A nanobody against a MerR-type protein from Methyloligella

We start with a nanobody that lies against a largely helical, hydrophobic face of its target, an HTH merR-type domain-containing protein from Methyloligella, possibly just one domain of it. The structures and binding effects we discuss are all computed, and none is measured.

The target is: MLDERDLVSKVEQLTVTRLRVWVSEGWIRPADTDAKAYSEADLARAALIRDLVDDLGVNEEEVPVILNLIDQIHGLRSELRVLVEAINELSDDSRTQLKERISLRRSKRIG

The starting nanobody is: QVQLVETGGGSVQAGDSLTLSCAASERILITILVGWYRQVPGKEREPVAALNVVSGSANYADSVEGRFTISRDNAKNTMYLRMSSLKPEDTAVYYCAALFQGEDDFFGVYWGQGTQVTVSS

The two are predicted to dock like this:
Amino acid sequence: MLDERDLVSKVEQLTVTRLRVWVSEGWIRPADTDAKAYSEADLARAALIRDLVDDLGVNEEEVPVILNLIDQIHGLRSELRVLVEAINELSDDSRTQLKERISLRRSKRIG
Amino acid sequence: QVQLVETGGGSVQAGDSLTLSCAASERILITILVGWYRQVPGKEREPVAALNVVSGSANYADSVEGRFTISRDNAKNTMYLRMSSLKPEDTAVYYCAALFQGEDDFFGVYWGQGTQVTVSS
């Protein structure tokens, strides 16, 4: 786990004050808010928010919309991983048939 | 590591058109924002055009409004900046940037190396 000083030192132009504002806004949700302990994912998120605001000039009203979209995409991909794991437990025949049906549906969408 | 690669830069005369292209070096899953930025030596990099891929809305700097068009080809995962009625003051290094999901499942802001556009009077 990382502390506030670790994040501030690793993210360009991040200060403790900015970080605490972002946490209070819910843009970053640390693993333990009371202990102010941060994960590697929290570090990546802080770096992303800094890049959006400072480098791309995204206005601060749009940041939570973008972060919500990212969170939804992560949730959907997590569900897909569960499905893929279940598919890999199927018999070889069932898995082959399913892969063929998926390929046909992809062709219809692209064509 | 995913890289964005700009092409289409070069030297032209005032009034000419150029189209810049920006493509990722690897497959991109999901793109949220794309944009073009430019930098004149000795000045800060400035936004030129941005496209919100989710809403489809495009924004332009006042200095290029009506002359430049940002677009994206979803099938090719390629972003374009069509520049028409070019002026000497458009001379700069042009950078593409995008917010997209890389191979490590993290979203990040990615930048190209830049391409020079030079407009002679």

We number straight along each chain, without an antibody scheme. The nanobody's CDR1 puts I30 on target I73 and I32 on target I70, while V54 in CDR2 meets target L69. In CDR3, F106 rests on target A44, F107 covers target I70, I73 and H74, and V109 meets target D51 and L56. Nearby, D105 forms salt bridges with target R77 and R81. From the framework, Y37 and W111 both lean on target L56. Every swap is in the nanobody, and each candidate is built on and compared with the current lead, the best design so far.

We begin with F107P+V109Y in CDR3, where F107 covers target I70, I73 and H74, and V109 meets target D51 and L56. Here is the call: predicted binding is down. No reliable pose emerges. Proline removes a broad ring and constrains the backbone, while tyrosine may crowd a spot that suits valine. Either could be responsible, and the starting design stays.

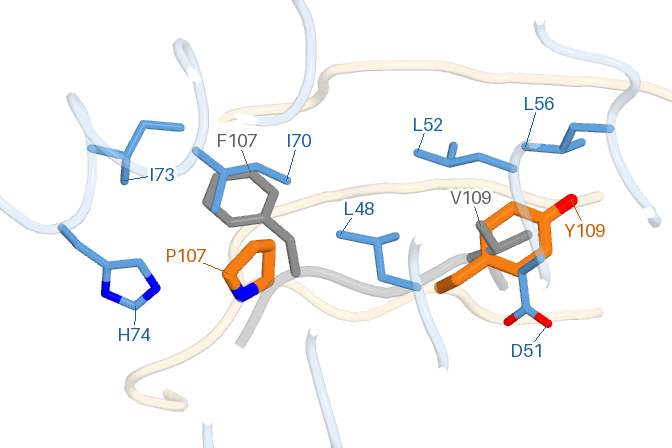
F107P+V109Y near target L56, I70 and I73, with old side chains gray, new ones orange and target residues blue. Dashes in these pictures mark polar contacts in a single prediction; some don't hold up in repeat predictions, and the text doesn't count them.

Next is I32L+F107W, changing the CDR1 residue on target I70 and that same CDR3 ring. The pair is a predicted gain for binding. L32 keeps the contact with I70, and W107 lies on I70 and I73 but no longer on H74. The larger indole may cover these hydrophobic side chains better, though leucine's different branching could matter too. Both swaps enter the current lead.

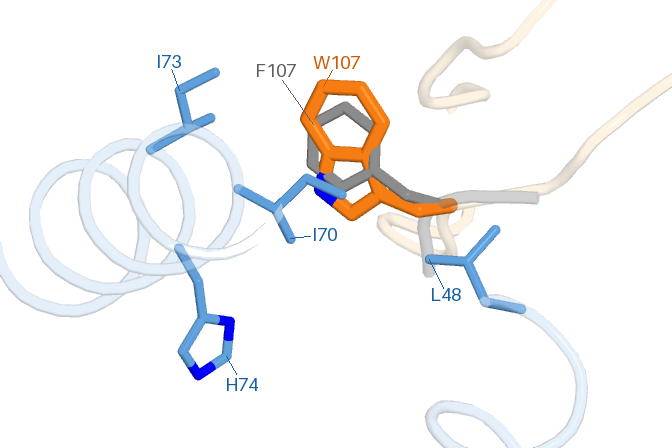
F107W beside target L48, I70, I73 and H74.

Now take L32I+Q101D. L32 sits on target I70, and Q101 in CDR3 only grazes target I73 and R77. In the model, this combination disfavors binding to the target. The restored I32 rests on target I66 instead, and D101 forms a salt bridge with R77. An exposed charge pair may be worth too little to offset altered packing, but we cannot separate the swaps. The current lead stands.

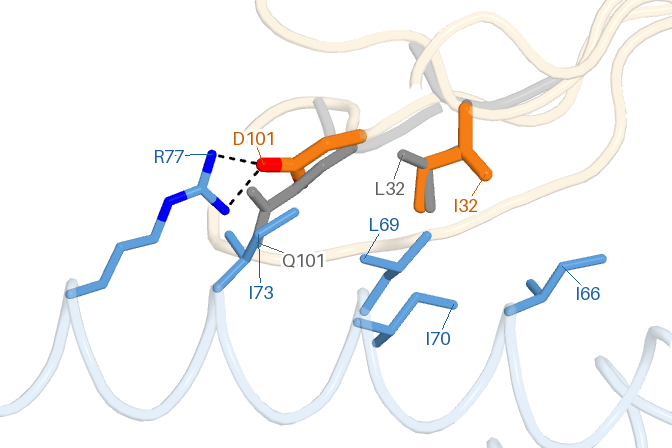
L32I+Q101D with target I66, I70, I73 and R77.

L32F+A97L enlarges both the residue on target I70 and an alanine at the base of CDR3 that just reaches target L56. The call from the model is that binding is down. F32 moves onto target L69 and I73, L97 meets L56, and the nanobody's L33 picks up target L56 and V58. However, Y37 stops packing on L56 and shifts its hydrogen bond from that residue's backbone to target D55's, while D105 loses target R77. The added bulk seems to displace existing contacts, and we keep neither swap.

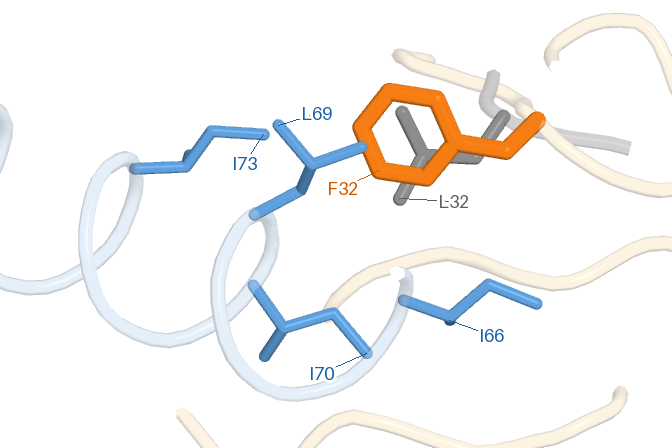
L32F among target I66, L69, I70 and I73.

With D105Y+W107K, we change the acid paired with target R77 and R81 and the ring on target I70 and I73. This is a large predicted loss for binding, so the current lead is unchanged. The model cannot place the nanobody with confidence. Chemistry offers a likely reason for each swap: tyrosine lacks the negative charge that complements arginine, and lysine brings a charge onto a greasy patch.

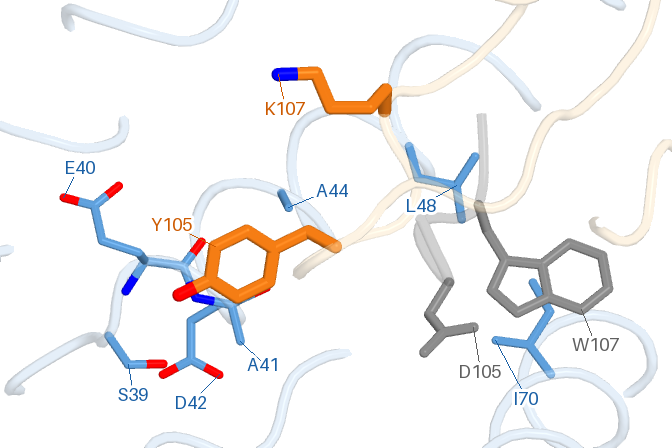
D105Y+W107K laid onto the earlier design's pose, with target A44, L48 and I70 among the residues drawn.

The next candidate is L99E+W107Y. L99 in CDR3 rests on target L52, and W107 on target I70 and I73. As computed, the pair strongly disfavors binding to the target and is set aside. There is no dependable pose. Burying glutamate against leucine would cost it its surrounding water, a plausible explanation, although the smaller, hydroxyl-bearing ring at 107 may contribute.

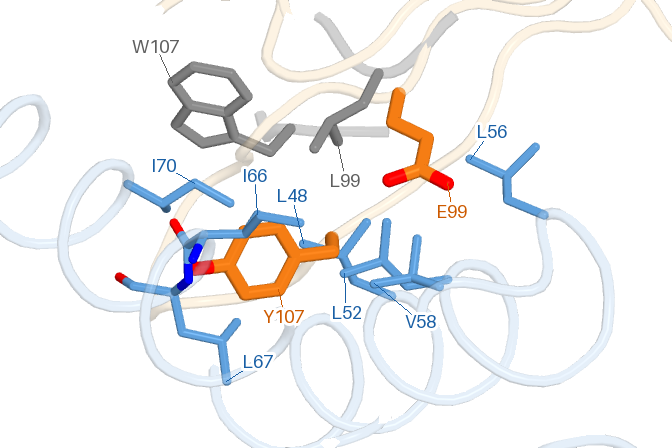
L99E+W107Y laid onto the earlier design's pose, near target L52, L56 and I70.

In CDR1, I30P+L33D replaces the residues on target I73 and I66, respectively. Here is the call: predicted binding is sharply down, and the current lead holds. No convincing pose is found. Proline may reshape the loop, and aspartate would put a charge against a hydrocarbon surface.

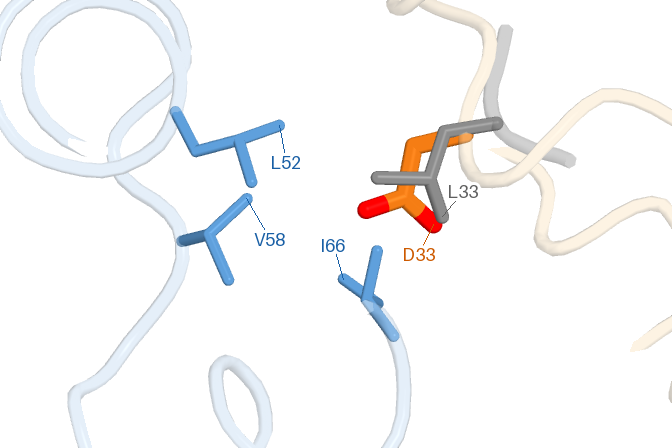
L33D laid onto the earlier design's pose, near target L52, V58 and I66.

L32V+L33I changes neighbors that meet target I70 and I66, respectively. It is a large loss for modelled binding and is dropped. Although both side chains remain hydrophobic, the pose becomes uncertain. Valine and isoleucine branch next to the backbone, unlike leucine, so shape and reach may matter here as well as greasiness.

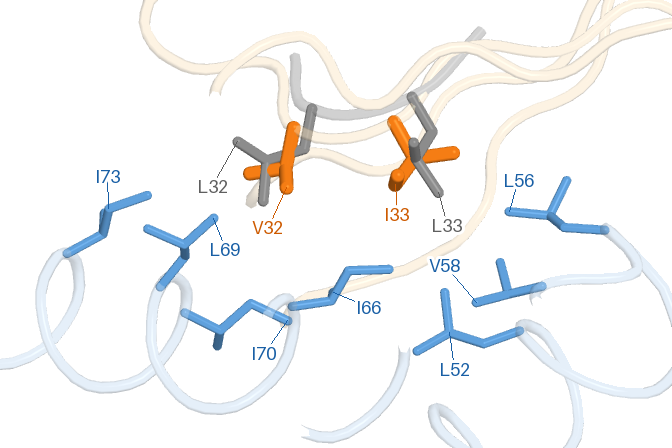
L32V+L33I beside target L56, I66, I70 and I73.

Staying in CDR1, we try I28V+I30F. I28 has no lasting contact with the target, and I30 leans on target I73. This pair is predicted to favor binding to the target. V28 still makes no stable contact, while F30 keeps I73. A flat ring may cover that isoleucine more fully, though an indirect effect of V28 remains possible. Both join the current lead.

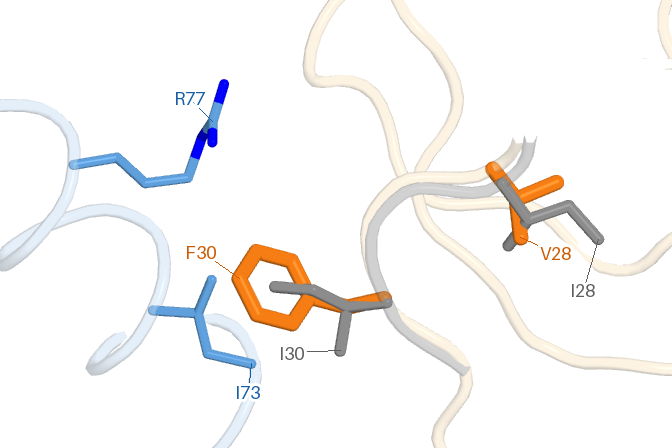
I28V+I30F with target I73 and R77.

Then comes L29N+L99R, where L29 brushes target R77 and L99 sits on target L52. The computed call is that binding is far down, so we keep the leucines. No trustworthy pose appears. Both charges have now been tried at 99, each with a partner swap, and the shared outcome suggests that the surface around L52 needs a nonpolar neighbor.

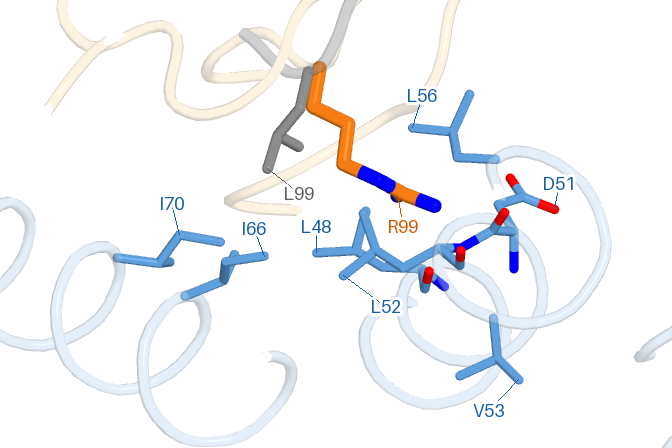
L99R laid onto the earlier design's pose, near target L48, D51, L52 and L56.

Q101I+G108L changes CDR3 residues with only glancing contacts, Q101 to target I73 and R77, and G108 to target L48. It is a predicted loss for binding. I101 lies against R77, but L108 finds no consistent partner. The nanobody's L32 gains target L69 and I73, and its V54 gains L69, while L33 loses target I66. Perhaps the loop needs glycine's flexibility, but the contacts do not settle it. Neither swap is kept.

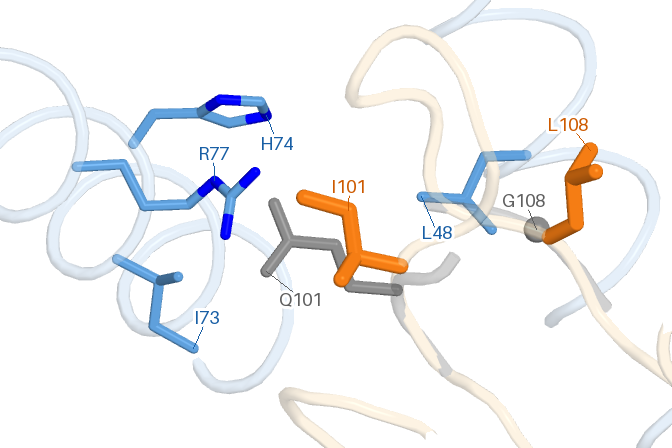
Q101I+G108L with target L48, I73, H74 and R77.

Consider W107Y+V109T, with W107 on target I70 and I73, and V109 on target D51 and L56. The prediction is that this strongly disfavors binding to the target, leaving the current lead in place. We get no reliable pose. Each swap introduces a hydroxyl near hydrophobic surface, which may be costly. Tyrosine at 107 has fared badly twice, though never on its own.

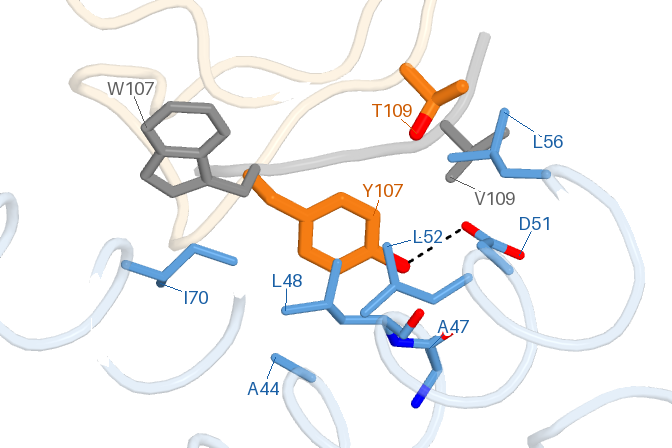
W107Y+V109T near target L48, D51, L56 and I70.

We return to CDR1 for L32I+L33T. In the current lead, L32 only skims target I66, L69, I70 and I73, while L33 rests on I66. Here is the call: modelled binding is down by a wide margin. I32 now presses on I66, L69 and I70, and the nanobody's V54 gains L69, but T33 leaves I66 and merely grazes target L56. Extra packing at 32 apparently cannot make up for a shorter, more polar residue at 33. Both leucines stay.

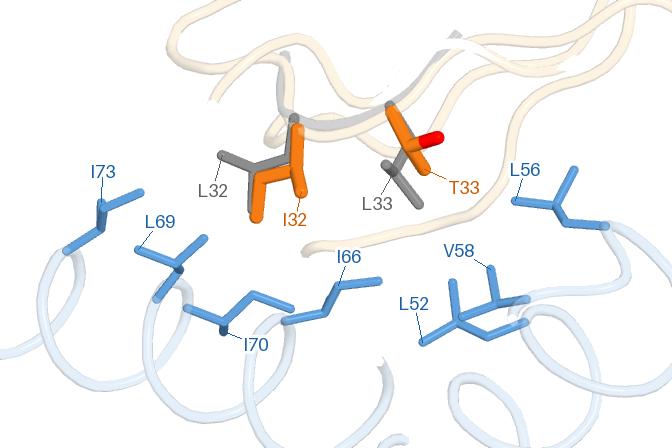
L32I+L33T among target L56, I66, L69 and I70.

A58T+F100L changes a residue in CDR2 and one in CDR3, neither in sustained contact with the target. It is a computed gain for binding. The new side chains make no lasting contact either, so the contacts do not explain the result. An effect on loop shape is only a guess. Both swaps go into the current lead.

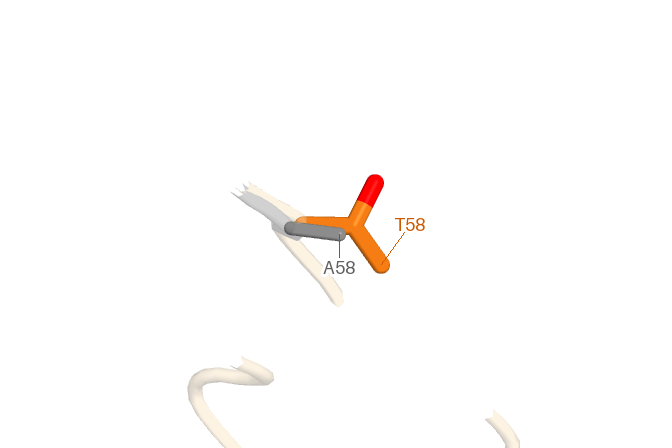
A58T, with no target residue close enough to be drawn.

Next, D105E+V109I lengthens the acid paired with target R77 and R81 and the valine on target D51 and L56. The model says this disfavors binding to the target. E105 keeps the salt bridges and also lies along R77, while I109 adds target L48 and L52. The nanobody's V54 gains target L69, but L99 loses L52. Isoleucine may be crowding out its neighbor, though the longer acid could also be at fault. The current lead remains.

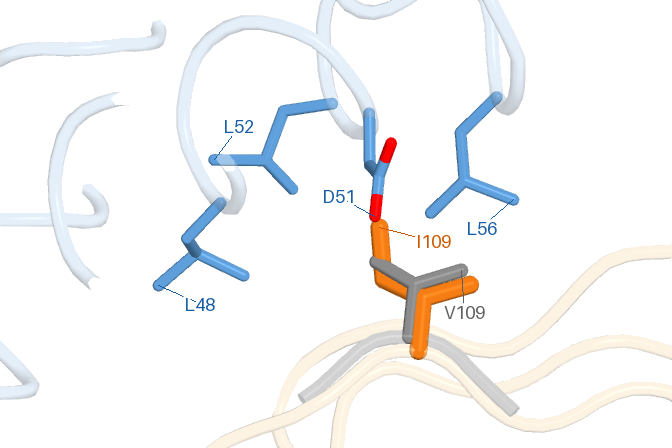
V109I beside target L48, D51, L52 and L56.

F106Y+V109I combines that same valine swap with a change to F106, which now only brushes target A44. The call is that predicted binding is down, and neither swap is kept. Y106 has no stable contact, and I109 again spreads across target L48, D51, L52 and L56. As the swap common to both candidates, isoleucine is a reasonable suspect, but it is never tested alone.

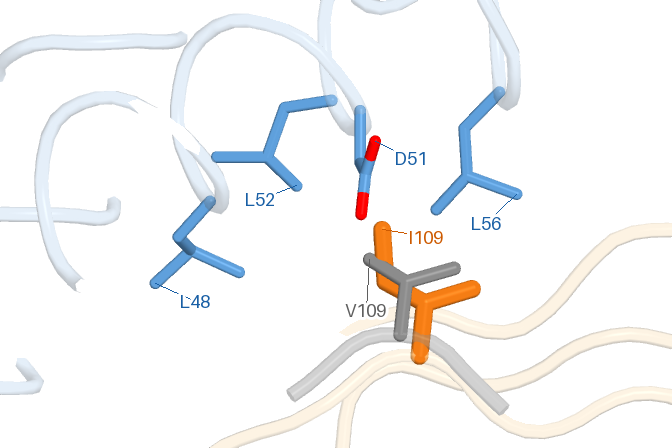
V109I in this candidate, with target L48, D51, L52 and L56.

The best design overall therefore carries I28V+I30F+I32L+A58T+F100L+F107W. Its predicted binding is far better than that of the start, with moderate confidence in the modelled interface.

Its sequence is: QVQLVETGGGSVQAGDSLTLSCAASERVLFTLLVGWYRQVPGKEREPVAALNVVSGSTNYADSVEGRFTISRDNAKNTMYLRMSSLKPEDTAVYYCAALLQGEDDFWGVYWGQGTQVTVSS

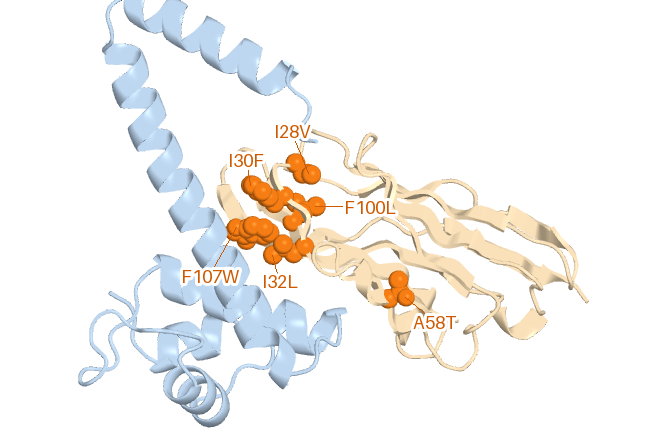
The whole final complex, with the target pale blue, the nanobody pale orange and side chains that differ from the start as orange spheres.

So what does this target want? The predictions favor well-fitted hydrophobic side chains along its helices: the nanobody's F30 on target I73, W107 on target I70 and I73, L33 on target I66, L99 on target L52, and compact V109 by target D51 and L56. They also favor leucine at nanobody position 32, despite its light contacts. At the edge, they favor keeping the negative charge of D105 opposite target R77 and R81. The framework's Y37 hydrogen-bonds to the backbone of target L56, and W111 rests on target D55 and L56, though neither is varied here.

Because the swaps come in pairs, advice on any single position is an inference. Still, the predictions argue against charges or hydroxyls on the hydrophobic face, prolines at contacting loop positions, replacing L33 with a residue branched near the backbone, and extra bulk at 109. Several candidates add contacts and still have weaker predicted binding, so the predictions favor a fit that preserves the neighboring contacts.